A tyrosine projecting from a helix was the landmark of this site on the HigA family addiction module antidote protein of Lactobacillales. Acidic and aliphatic side chains lay beside it, and the binder, a nanobody, was modelled across them. All structures and binding effects described here were computed, and experiments might show something different.

Target sequence: MLHRENKIKEYHTSSAADLLKEVMDYYDITQKDLAARIGVSQKNISDILNRKRFLTEVLALRIEKIMGISSKLLLALDSNYKLNLAKANINN

Starting nanobody: EVQLVESGGGLVQAGESLRLSCAASGSIDYFIFVGWYRQPPGKQREGVAAIIGGIEIQYAESVKGRFAISKANAKNTVYLQMNSLRPEDTAVYYCKVSVASKSYWGQGTQVTVSS

Backbone model:
Amino acid sequence: MLHRENKIKEYHTSSAADLLKEVMDYYDITQKDLAARIGVSQKNISDILNRKRFLTEVLALRIEKIMGISSKLLLALDSNYKLNLAKANINN
Amino acid sequence: EVQLVESGGGLVQAGESLRLSCAASGSIDYFIFVGWYRQPPGKQREGVAAIIGGIEIQYAESVKGRFAISKANAKNTVYLQMNSLRPEDTAVYYCKVSVASKSYWGQGTQVTVSS
Repeated sequence: MLHRENKIKEYHTSSAADLLKEVMDYYDITQKDLAARIGVSQKNISDILNRKRFLTEVLALRIEKIMGISSKLLLALDSNYKLNLAKANINN
Repeated sequence: EVQLVESGGGLVQAGESLRLSCAASGSIDYFIFVGWYRQPPGKQREGVAAIIGGIEIQYAESVKGRFAISKANAKNTVYLQMNSLRPEDTAVYYCKVSVASKSYWGQGTQVTVSS
């Protein structure tokens, strides 16, 4: 069990928002463009990118269809990120 | 703090090959994004090749089949193999890596392809 805490810490510094920002820059896709393509408001995209909201399964699948990023990876990044936040709060 | 140093650029003839290297000062196992970009003369910087989430490779349409991105984790180095080079591949090439909310860019290496 103790060995697994070290591996968990290695993933907890990145969220789906972090990866999404990089891939948007790679394809030169603006927040407005992404919002239009996946059918949500630009505010919704901004909130996701600033970690005010996290991806739903439906949005992750839509992002995968448009940008080619694995929805499974996106959801796992957010899950690990949220776990790391919860762990930090408990240990305080 | 990640420092990146690109190398391998130069002047070549159309049809020749070059291999670019991007040496990182830290372990590249943690990068959620590793990519090569290029900025052609007088144009905006554009994505060329990327490794996403450590496993998914994506290429710009203009370079598919000619360019190959790879990494050597033991050497903390990312590579871009560029084959069948064309004059329109002329650009400054940059590597970029990302972990968490931080991105790091190399200083760039010039690639010039003459006809």

Numbering ran sequentially along each chain, without an antibody scheme. At the start, the target's Tyr26 was surrounded by binder Phe33, Tyr37 and Ala50, and hydrogen-bonded to the backbone of binder Val48 and Ala49. The nanobody's CDR3 faced target Glu22 and Asp25, while its CDR2 reached Leu19, Val23 and Tyr27. Each mutant was made from the working design, the best so far, and replaced it only if predicted to bind better.

## Mutant 1: F33L

Binder Phe33, in CDR1, rested against target Glu22 and Tyr26. Relative to the working design, F33L made the predicted interaction far weaker. No reliable binding arrangement emerged, suggesting that a branched leucine could not replace the broad aromatic face beside Tyr26.

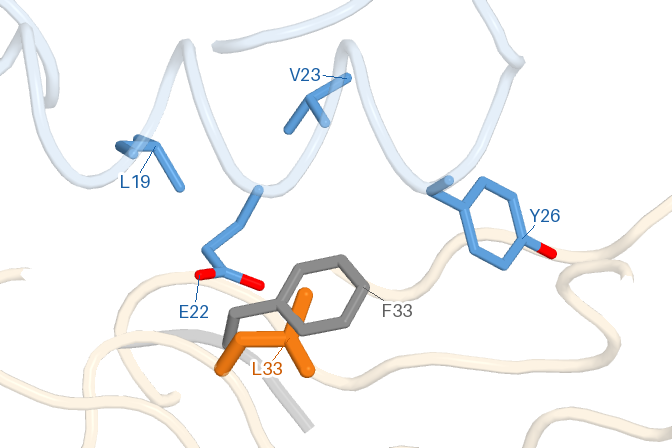
F33L beside target Leu19, Glu22, Val23 and Tyr26, with the old side chain gray, the new one orange and target residues blue. Only one of the repeated predictions is pictured each time, with dashes for its possible hydrogen bonds; the text counts only contacts that most of the models share.

## Mutant 2: K102Q

Binder Lys102, in CDR3, had no lasting contact with the target. K102Q was expected to leave affinity essentially intact. Glutamine found no partner either, so the charge probably mattered little, although binder Gln58 stopped leaning on target Tyr27.

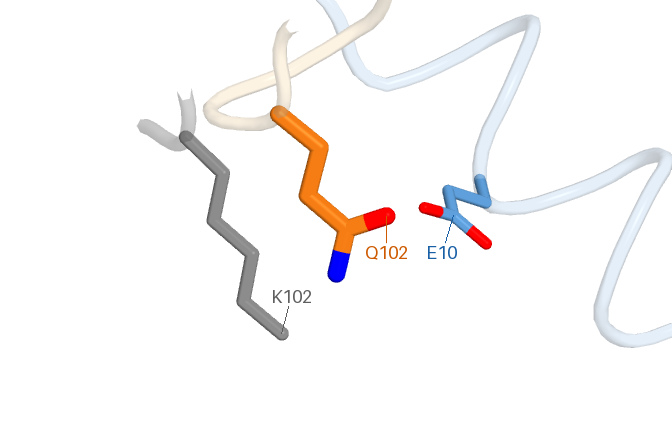
K102Q, shown with target Glu10.

## Mutant 3: F33Y+A50S+K96G

Binder Phe33 and Ala50 flanked target Tyr26, and binder Lys96 formed salt bridges with Glu22 and Asp25. The mutant was predicted to associate far less readily than the working design. It could not be placed with confidence. Added hydroxyls around the tyrosine or the missing positive charge could each have been responsible.

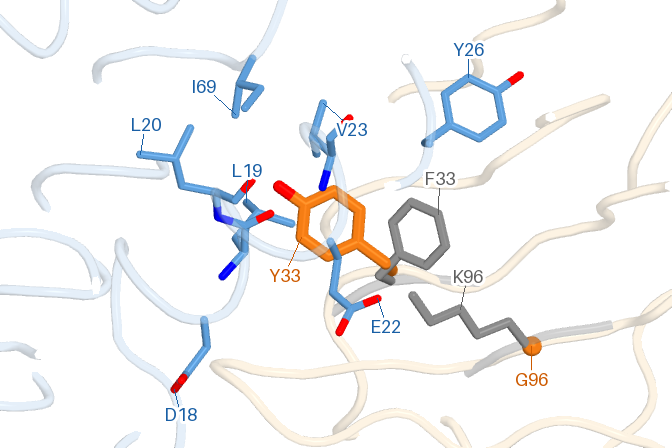
F33Y and K96G overlaid on the working design's pose, near target Glu22, Val23 and Tyr26.

## Mutant 4: F33T+S98G+S103T

These binder residues converged on target Glu22, Phe33 by packing and the CDR3 serines by hydrogen bonding. With the mutations present, modelled binding appeared greatly diminished. The complex was poorly defined, plausibly because the ring and the Ser98 hydroxyl had both gone.

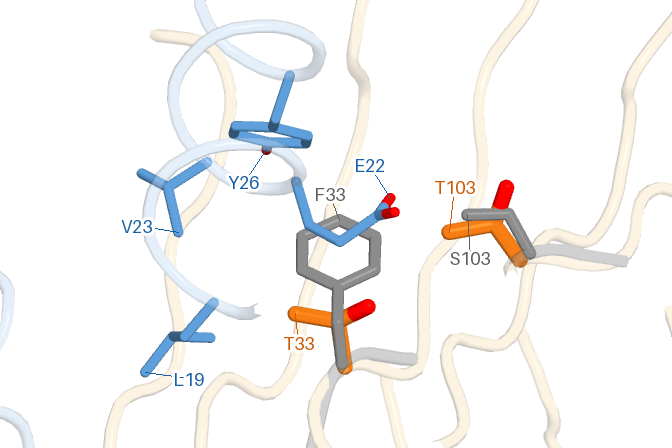
F33T and S103T overlaid on the working design's pose, near target Glu22 and Tyr26.

## Mutant 5: F33L+S98G+S103A

The same binder residues around target Glu22 changed, this time with neither hydroxyl retained. Of the two designs, the working one was by far the better predicted binder. The mutant found no convincing orientation, but F33L alone had done likewise, so the serines' contribution remained unknown.

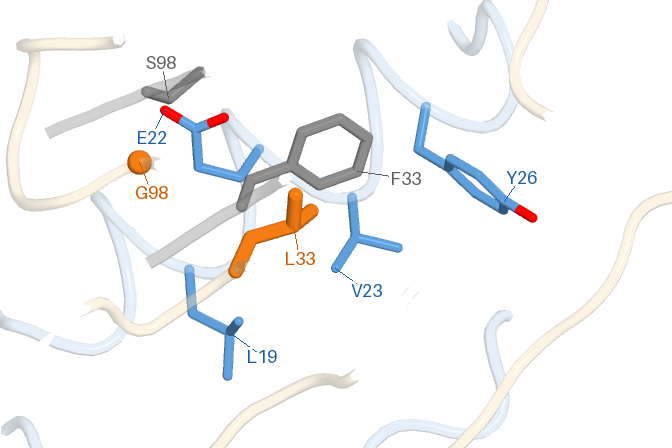
F33L and S98G beside target Leu19, Glu22, Val23 and Tyr26.

## Mutant 6: Y30T

Binder Tyr30, in CDR1, did not engage the target consistently. The Y30T mutant was predicted to keep about the same affinity. Threonine was equally unengaged, suggesting that this ring was dispensable at that stage.

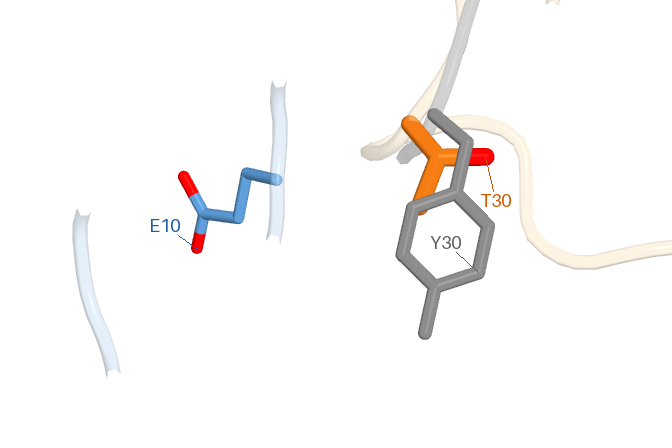
Y30T, shown with target Glu10.

## Mutant 7: Y30N+Q58W+K96Y+S103Y

Besides the idle Tyr30, these mutations replaced binder Gln58, hydrogen-bonded to target Tyr26 and Tyr27, and binder Lys96 and Ser103, partners of Glu22. Together they made the computed interaction far weaker. No dependable complex formed; bulky aromatics probably crowded the interface while leaving the target's acids without their countercharge.

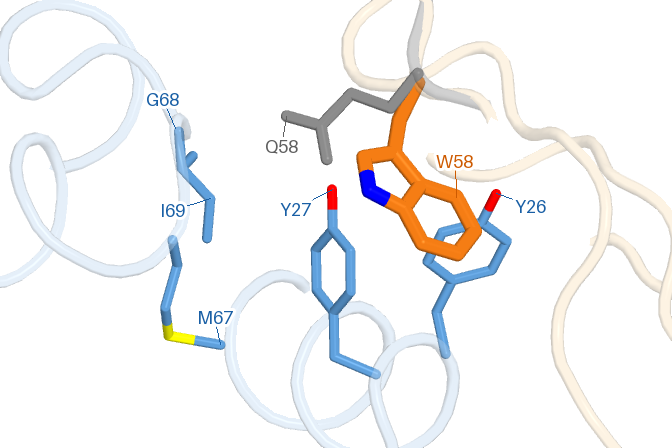
Q58W overlaid on the working design's pose, near target Tyr26, Tyr27 and Gly68.

## Mutant 8: I52L

Binder Ile52, in CDR2, lay against target Leu19 and Val23. I52L was expected to raise affinity greatly, and it entered the working design. Leucine kept those contacts and also reached target Ile69, although binder Gln58 lost its packing against Tyr27. Moving the branch one carbon outward apparently fitted the same volume better to this hydrophobic patch.

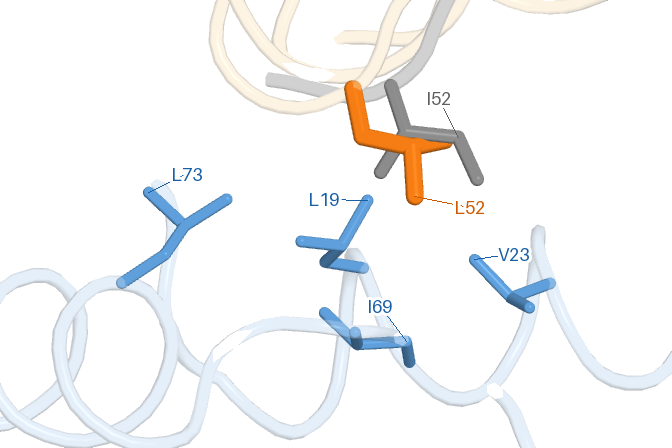
I52L among target Leu19, Val23, Ile69 and Leu73.

## Mutant 9: I32V+L52N+E56D

Binder Ile32 touched target Ser14, Asp18 and Leu19, and Leu52 covered the hydrophobic patch. Binder Glu56 now hydrogen-bonded to Ser70 and lay against Leu73. The mutant was predicted to associate far less readily.

The nanobody settled differently. Its Val32 traded Asp18 for Leu77, Asn52 retained only Leu19, and Asp56 held only the Ser70 backbone. A polar amide on the patch and the shorter reach of the other side chains were likely costs.

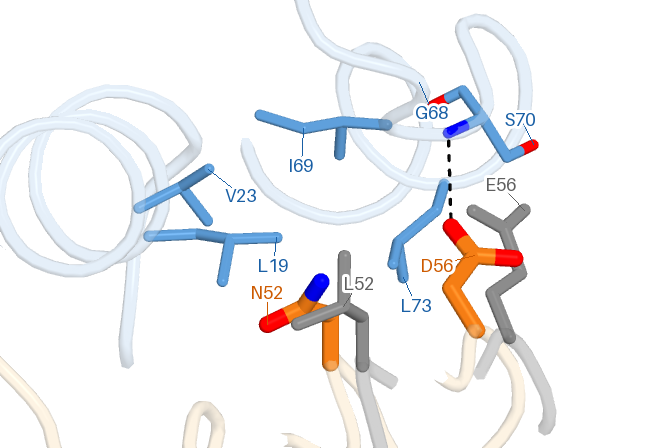
E56D and L52N near target Leu19, Val23, Ile69 and Ser70.

## Mutant 10: Y30L+A50F+E56H+A100Y

Binder Tyr30 by now touched target His12, while Ala50 met Tyr26, Glu56 held Ser70, and the Ala100 backbone bonded to Ser14. With these mutations, computed binding appeared sharply diminished. No trustworthy placement was found. Rings in place of alanines may have overfilled the interface, though no mutation was isolated.

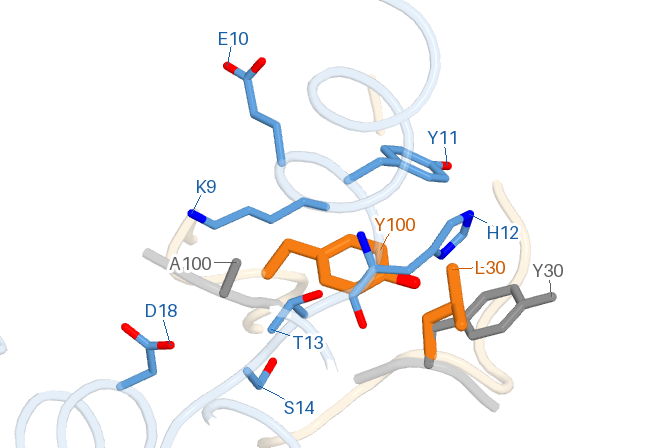
A100Y and Y30L overlaid on the working design's pose, near target His12, Thr13 and Ser14.

## Mutant 11: Q58L+K96R+A100Q

Binder Gln58 hydrogen-bonded to target Tyr27 and the Gly68 backbone, Lys96 bridged Glu22 and Asp25, and Ala100 bonded to Ser14. Of the two designs, the better predicted binder was the working one.

Leu58 offered only packing against Tyr26 and Tyr27, Arg96 paired with Glu22 alone, and Gln100 grazed Thr13 and Ser14. The lost polar contacts apparently outweighed new hydrogen bonds from binder Ala60 and Ser101.

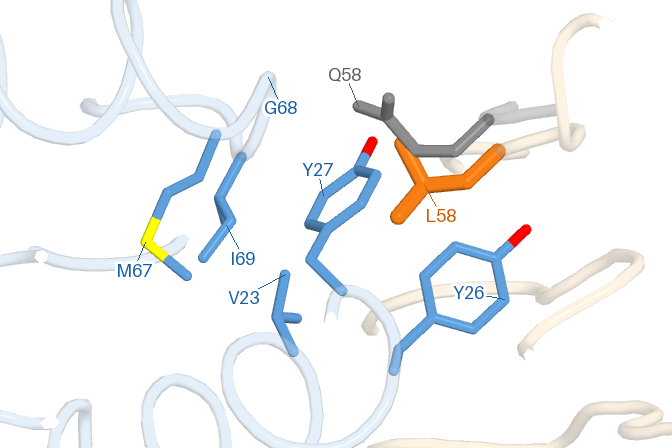
Q58L beside target Tyr26, Tyr27 and Gly68.

## Mutant 12: I32V+L52G+G53I+S98T

Binder Ile32 and Leu52 shared target Leu19, Gly53 skimmed Leu73, and Ser98 bonded to Glu22. The mutant was predicted to lose much of its affinity. Its position on the target was uncertain, and deleting the leucine side chain from the hydrophobic patch was one plausible cause.

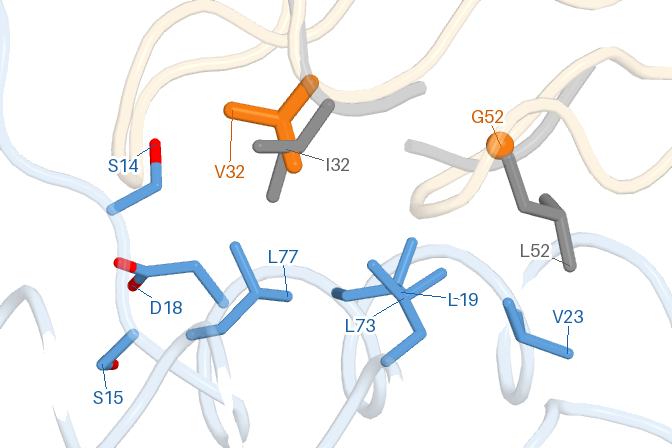
I32V and L52G overlaid on the working design's pose, near target Ser14, Leu19 and Val23.

## Mutant 13: G54D

Binder Gly54, in CDR2, had no regular partner on the target. G54D made the predicted interaction neither clearly stronger nor weaker, and was not retained. The aspartate also made no persistent contact and presumably stayed solvated.

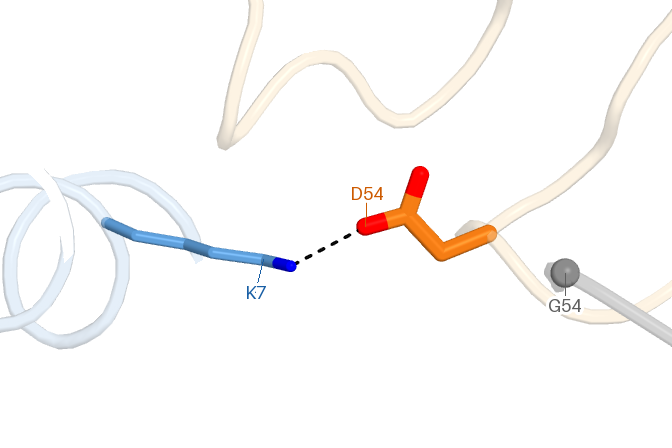
G54D, shown with target Lys7.

## Mutant 14: S101G

Binder Ser101, in CDR3, only brushed target Asp18 and Arg51. S101G was expected to leave affinity about unchanged, and serine stayed. Glycine still grazed Asp18, suggesting that the hydroxyl had contributed little.

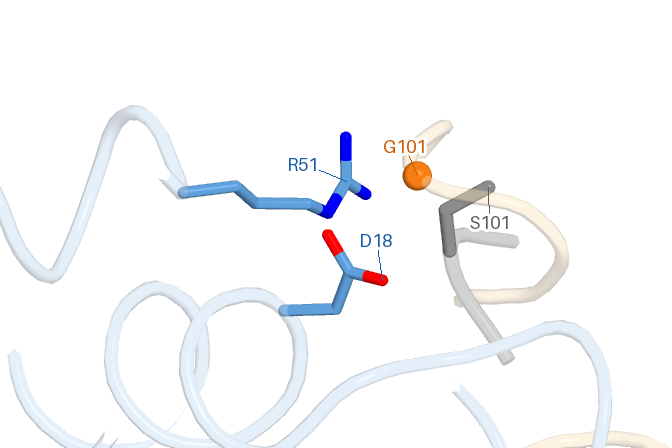
S101G beside target Asp18 and Arg51.

## Mutant 15: Y30K+F33L+K96L+S98N

Binder Tyr30 lay on target His12, while Phe33, Lys96 and Ser98 all engaged Glu22. The mutant was predicted to associate far less readily. It gave no credible complex, consistent with the earlier effect of F33L, perhaps compounded by putting leucine beside the target's acids.

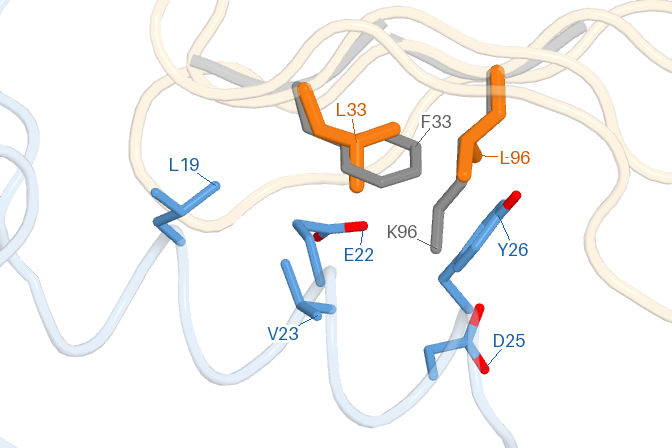
F33L and K96L overlaid on the working design's pose, near target Glu22, Asp25 and Tyr26.

## Mutant 16: S101L

This mutation enlarged binder Ser101, at the fringe of target Asp18 and Arg51. In its presence, modelled binding appeared diminished. Leucine did pack against Arg51, but a hydrophobic group probably shielded these charged residues from water without offering hydrogen bonds in return.

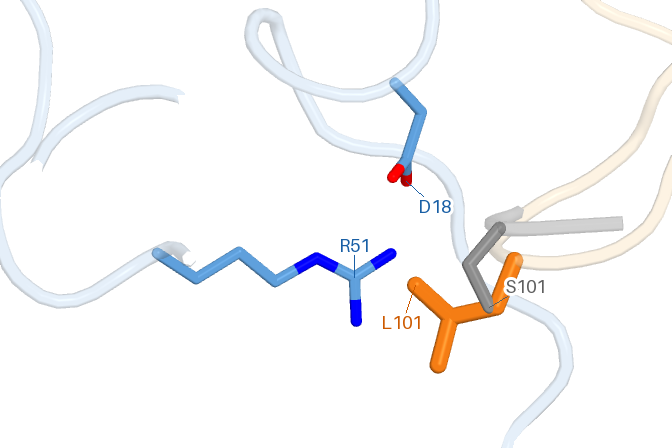
S101L beside target Asp18 and Arg51.

## Mutant 17: A50M+E56Q+A100N+S103R

Binder Ala50 touched target Tyr26, Glu56 held Ser70 and Leu73, Ala100 bonded to Ser14, and Ser103 now scarcely reached Glu22. Of the two designs, the mutant was the better predicted binder, and all its mutations were carried forward.

Met50 spanned target Val23, Tyr26 and Tyr27. Gln56 bonded to the Gly68 and Ser70 backbones, Asn100 preserved the backbone bond to Ser14, and Arg103 formed a salt bridge with Glu22. Binder Phe33 exchanged Tyr26 for Leu19, while Ala60 and Ser101 gained hydrogen bonds. Fuller packing and better charge complementarity probably helped, but their shares could not be separated.

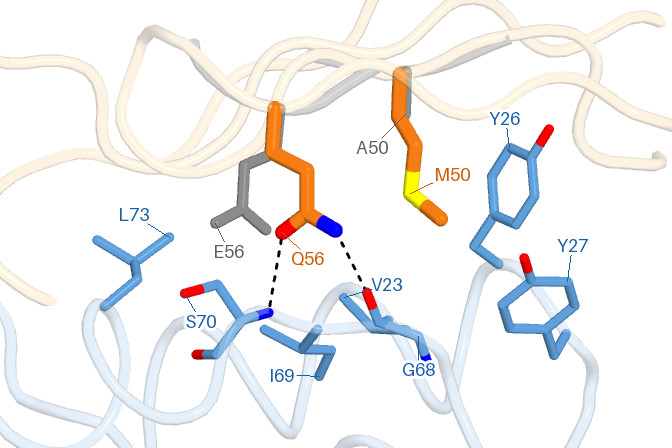
E56Q and A50M near target Val23, Tyr26, Tyr27, Gly68 and Ser70.

## Mutant 18: G54D+I55G+S101G

Binder Gly54 and Ile55 lacked stable contacts, whereas Ser101 now hydrogen-bonded to target Asp18 and Arg51. The mutant was predicted to gain affinity and became the working design.

Asp54 lay against target Leu73, and the Gly101 backbone bonded to Thr13 and Ser14. Binder Ile32 reached Leu77 and Phe33 returned from Leu19 to Tyr26, while Leu52 left Leu19 and Val23. The glycines may have let the loops resettle. Since G54D and S101G had each been neutral earlier, the gain could have reflected I55G, the combination or the changed background.

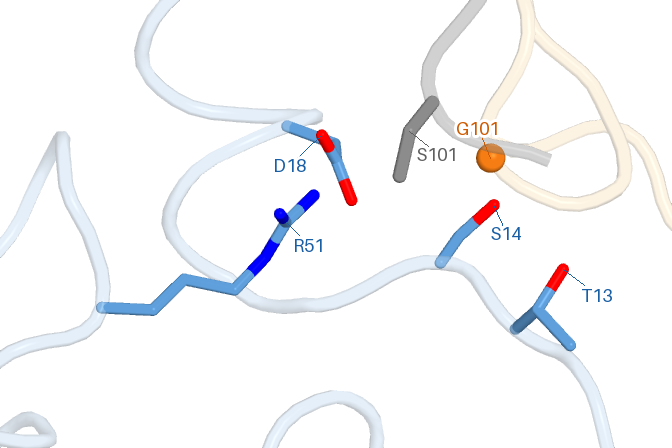
S101G among target Thr13, Ser14, Asp18 and Arg51.

## Mutant 19: F33R+M50F+Q56Y

Binder Phe33 and Met50 bordered target Tyr26, and Gln56 bonded to the Gly68 backbone. Relative to the working design, the mutations made the predicted interaction far weaker. No well-defined complex remained, perhaps because a charge and a rigid ring suited the space around Tyr26 poorly.

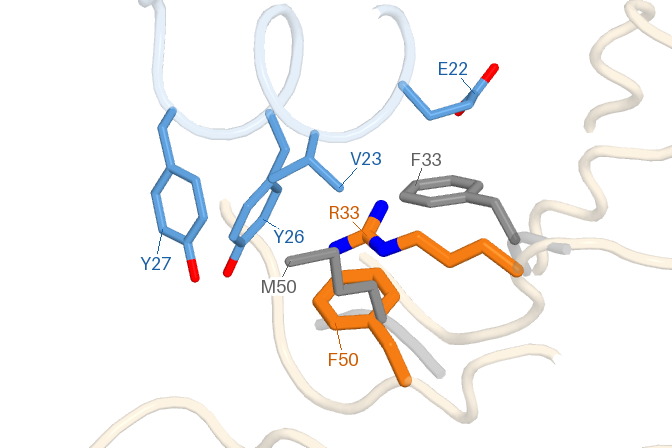
F33R and M50F overlaid on the working design's pose, near target Glu22, Val23, Tyr26 and Tyr27.

## The design and its site

The best design overall was mutant 18, which carried A50M+I52L+G54D+I55G+E56Q+A100N+S101G+S103R. Its interface was modelled with confidence, and it was predicted to bind far better than the starting nanobody.

Final sequence: EVQLVESGGGLVQAGESLRLSCAASGSIDYFIFVGWYRQPPGKQREGVAMILGDGQIQYAESVKGRFAISKANAKNTVYLQMNSLRPEDTAVYYCKVSVNGKRYWGQGTQVTVSS

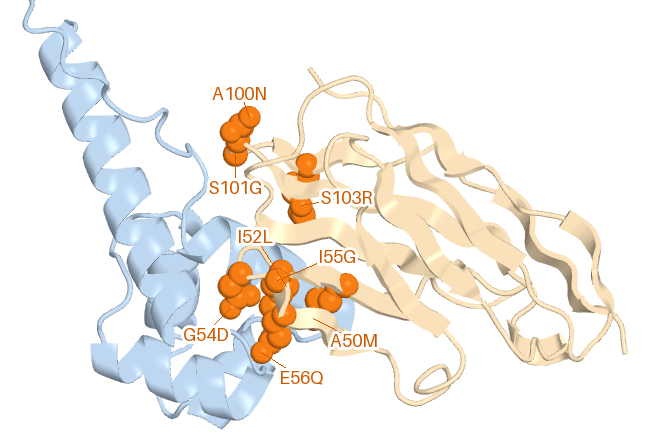
The final complex, with the target pale blue, the binder pale orange and side chains that differ from the start as orange spheres.

The predictions favored a binder that enclosed target Tyr26 with Phe33, Tyr37 and a flexible hydrophobic residue such as Met50, supported by framework backbone hydrogen bonds. They preferred leucine to isoleucine at binder position 52, facing Ile69. Positions 33 and 52 had the firmest evidence, since single mutations there had large effects.

Target Glu22 and Asp25 were best matched by positive charge from binder Lys96 and Arg103, with the Ser98 hydroxyl on Glu22. Binder glutamines at 56 and 58 supplied hydrogen bonds around Gly68 and Tyr27, Ile32 covered Leu19, and the backbone at 100 and 101 held Thr13 and Ser14. These preferences rested largely on combined mutations and were less certain.

The models argued against replacing binder Phe33 or putting a bulky hydrophobic residue at 101. With the same caution about combinations, they also disfavored losing Lys96, a polar or absent side chain at 52, and aromatic rings at 50, 56 or 58.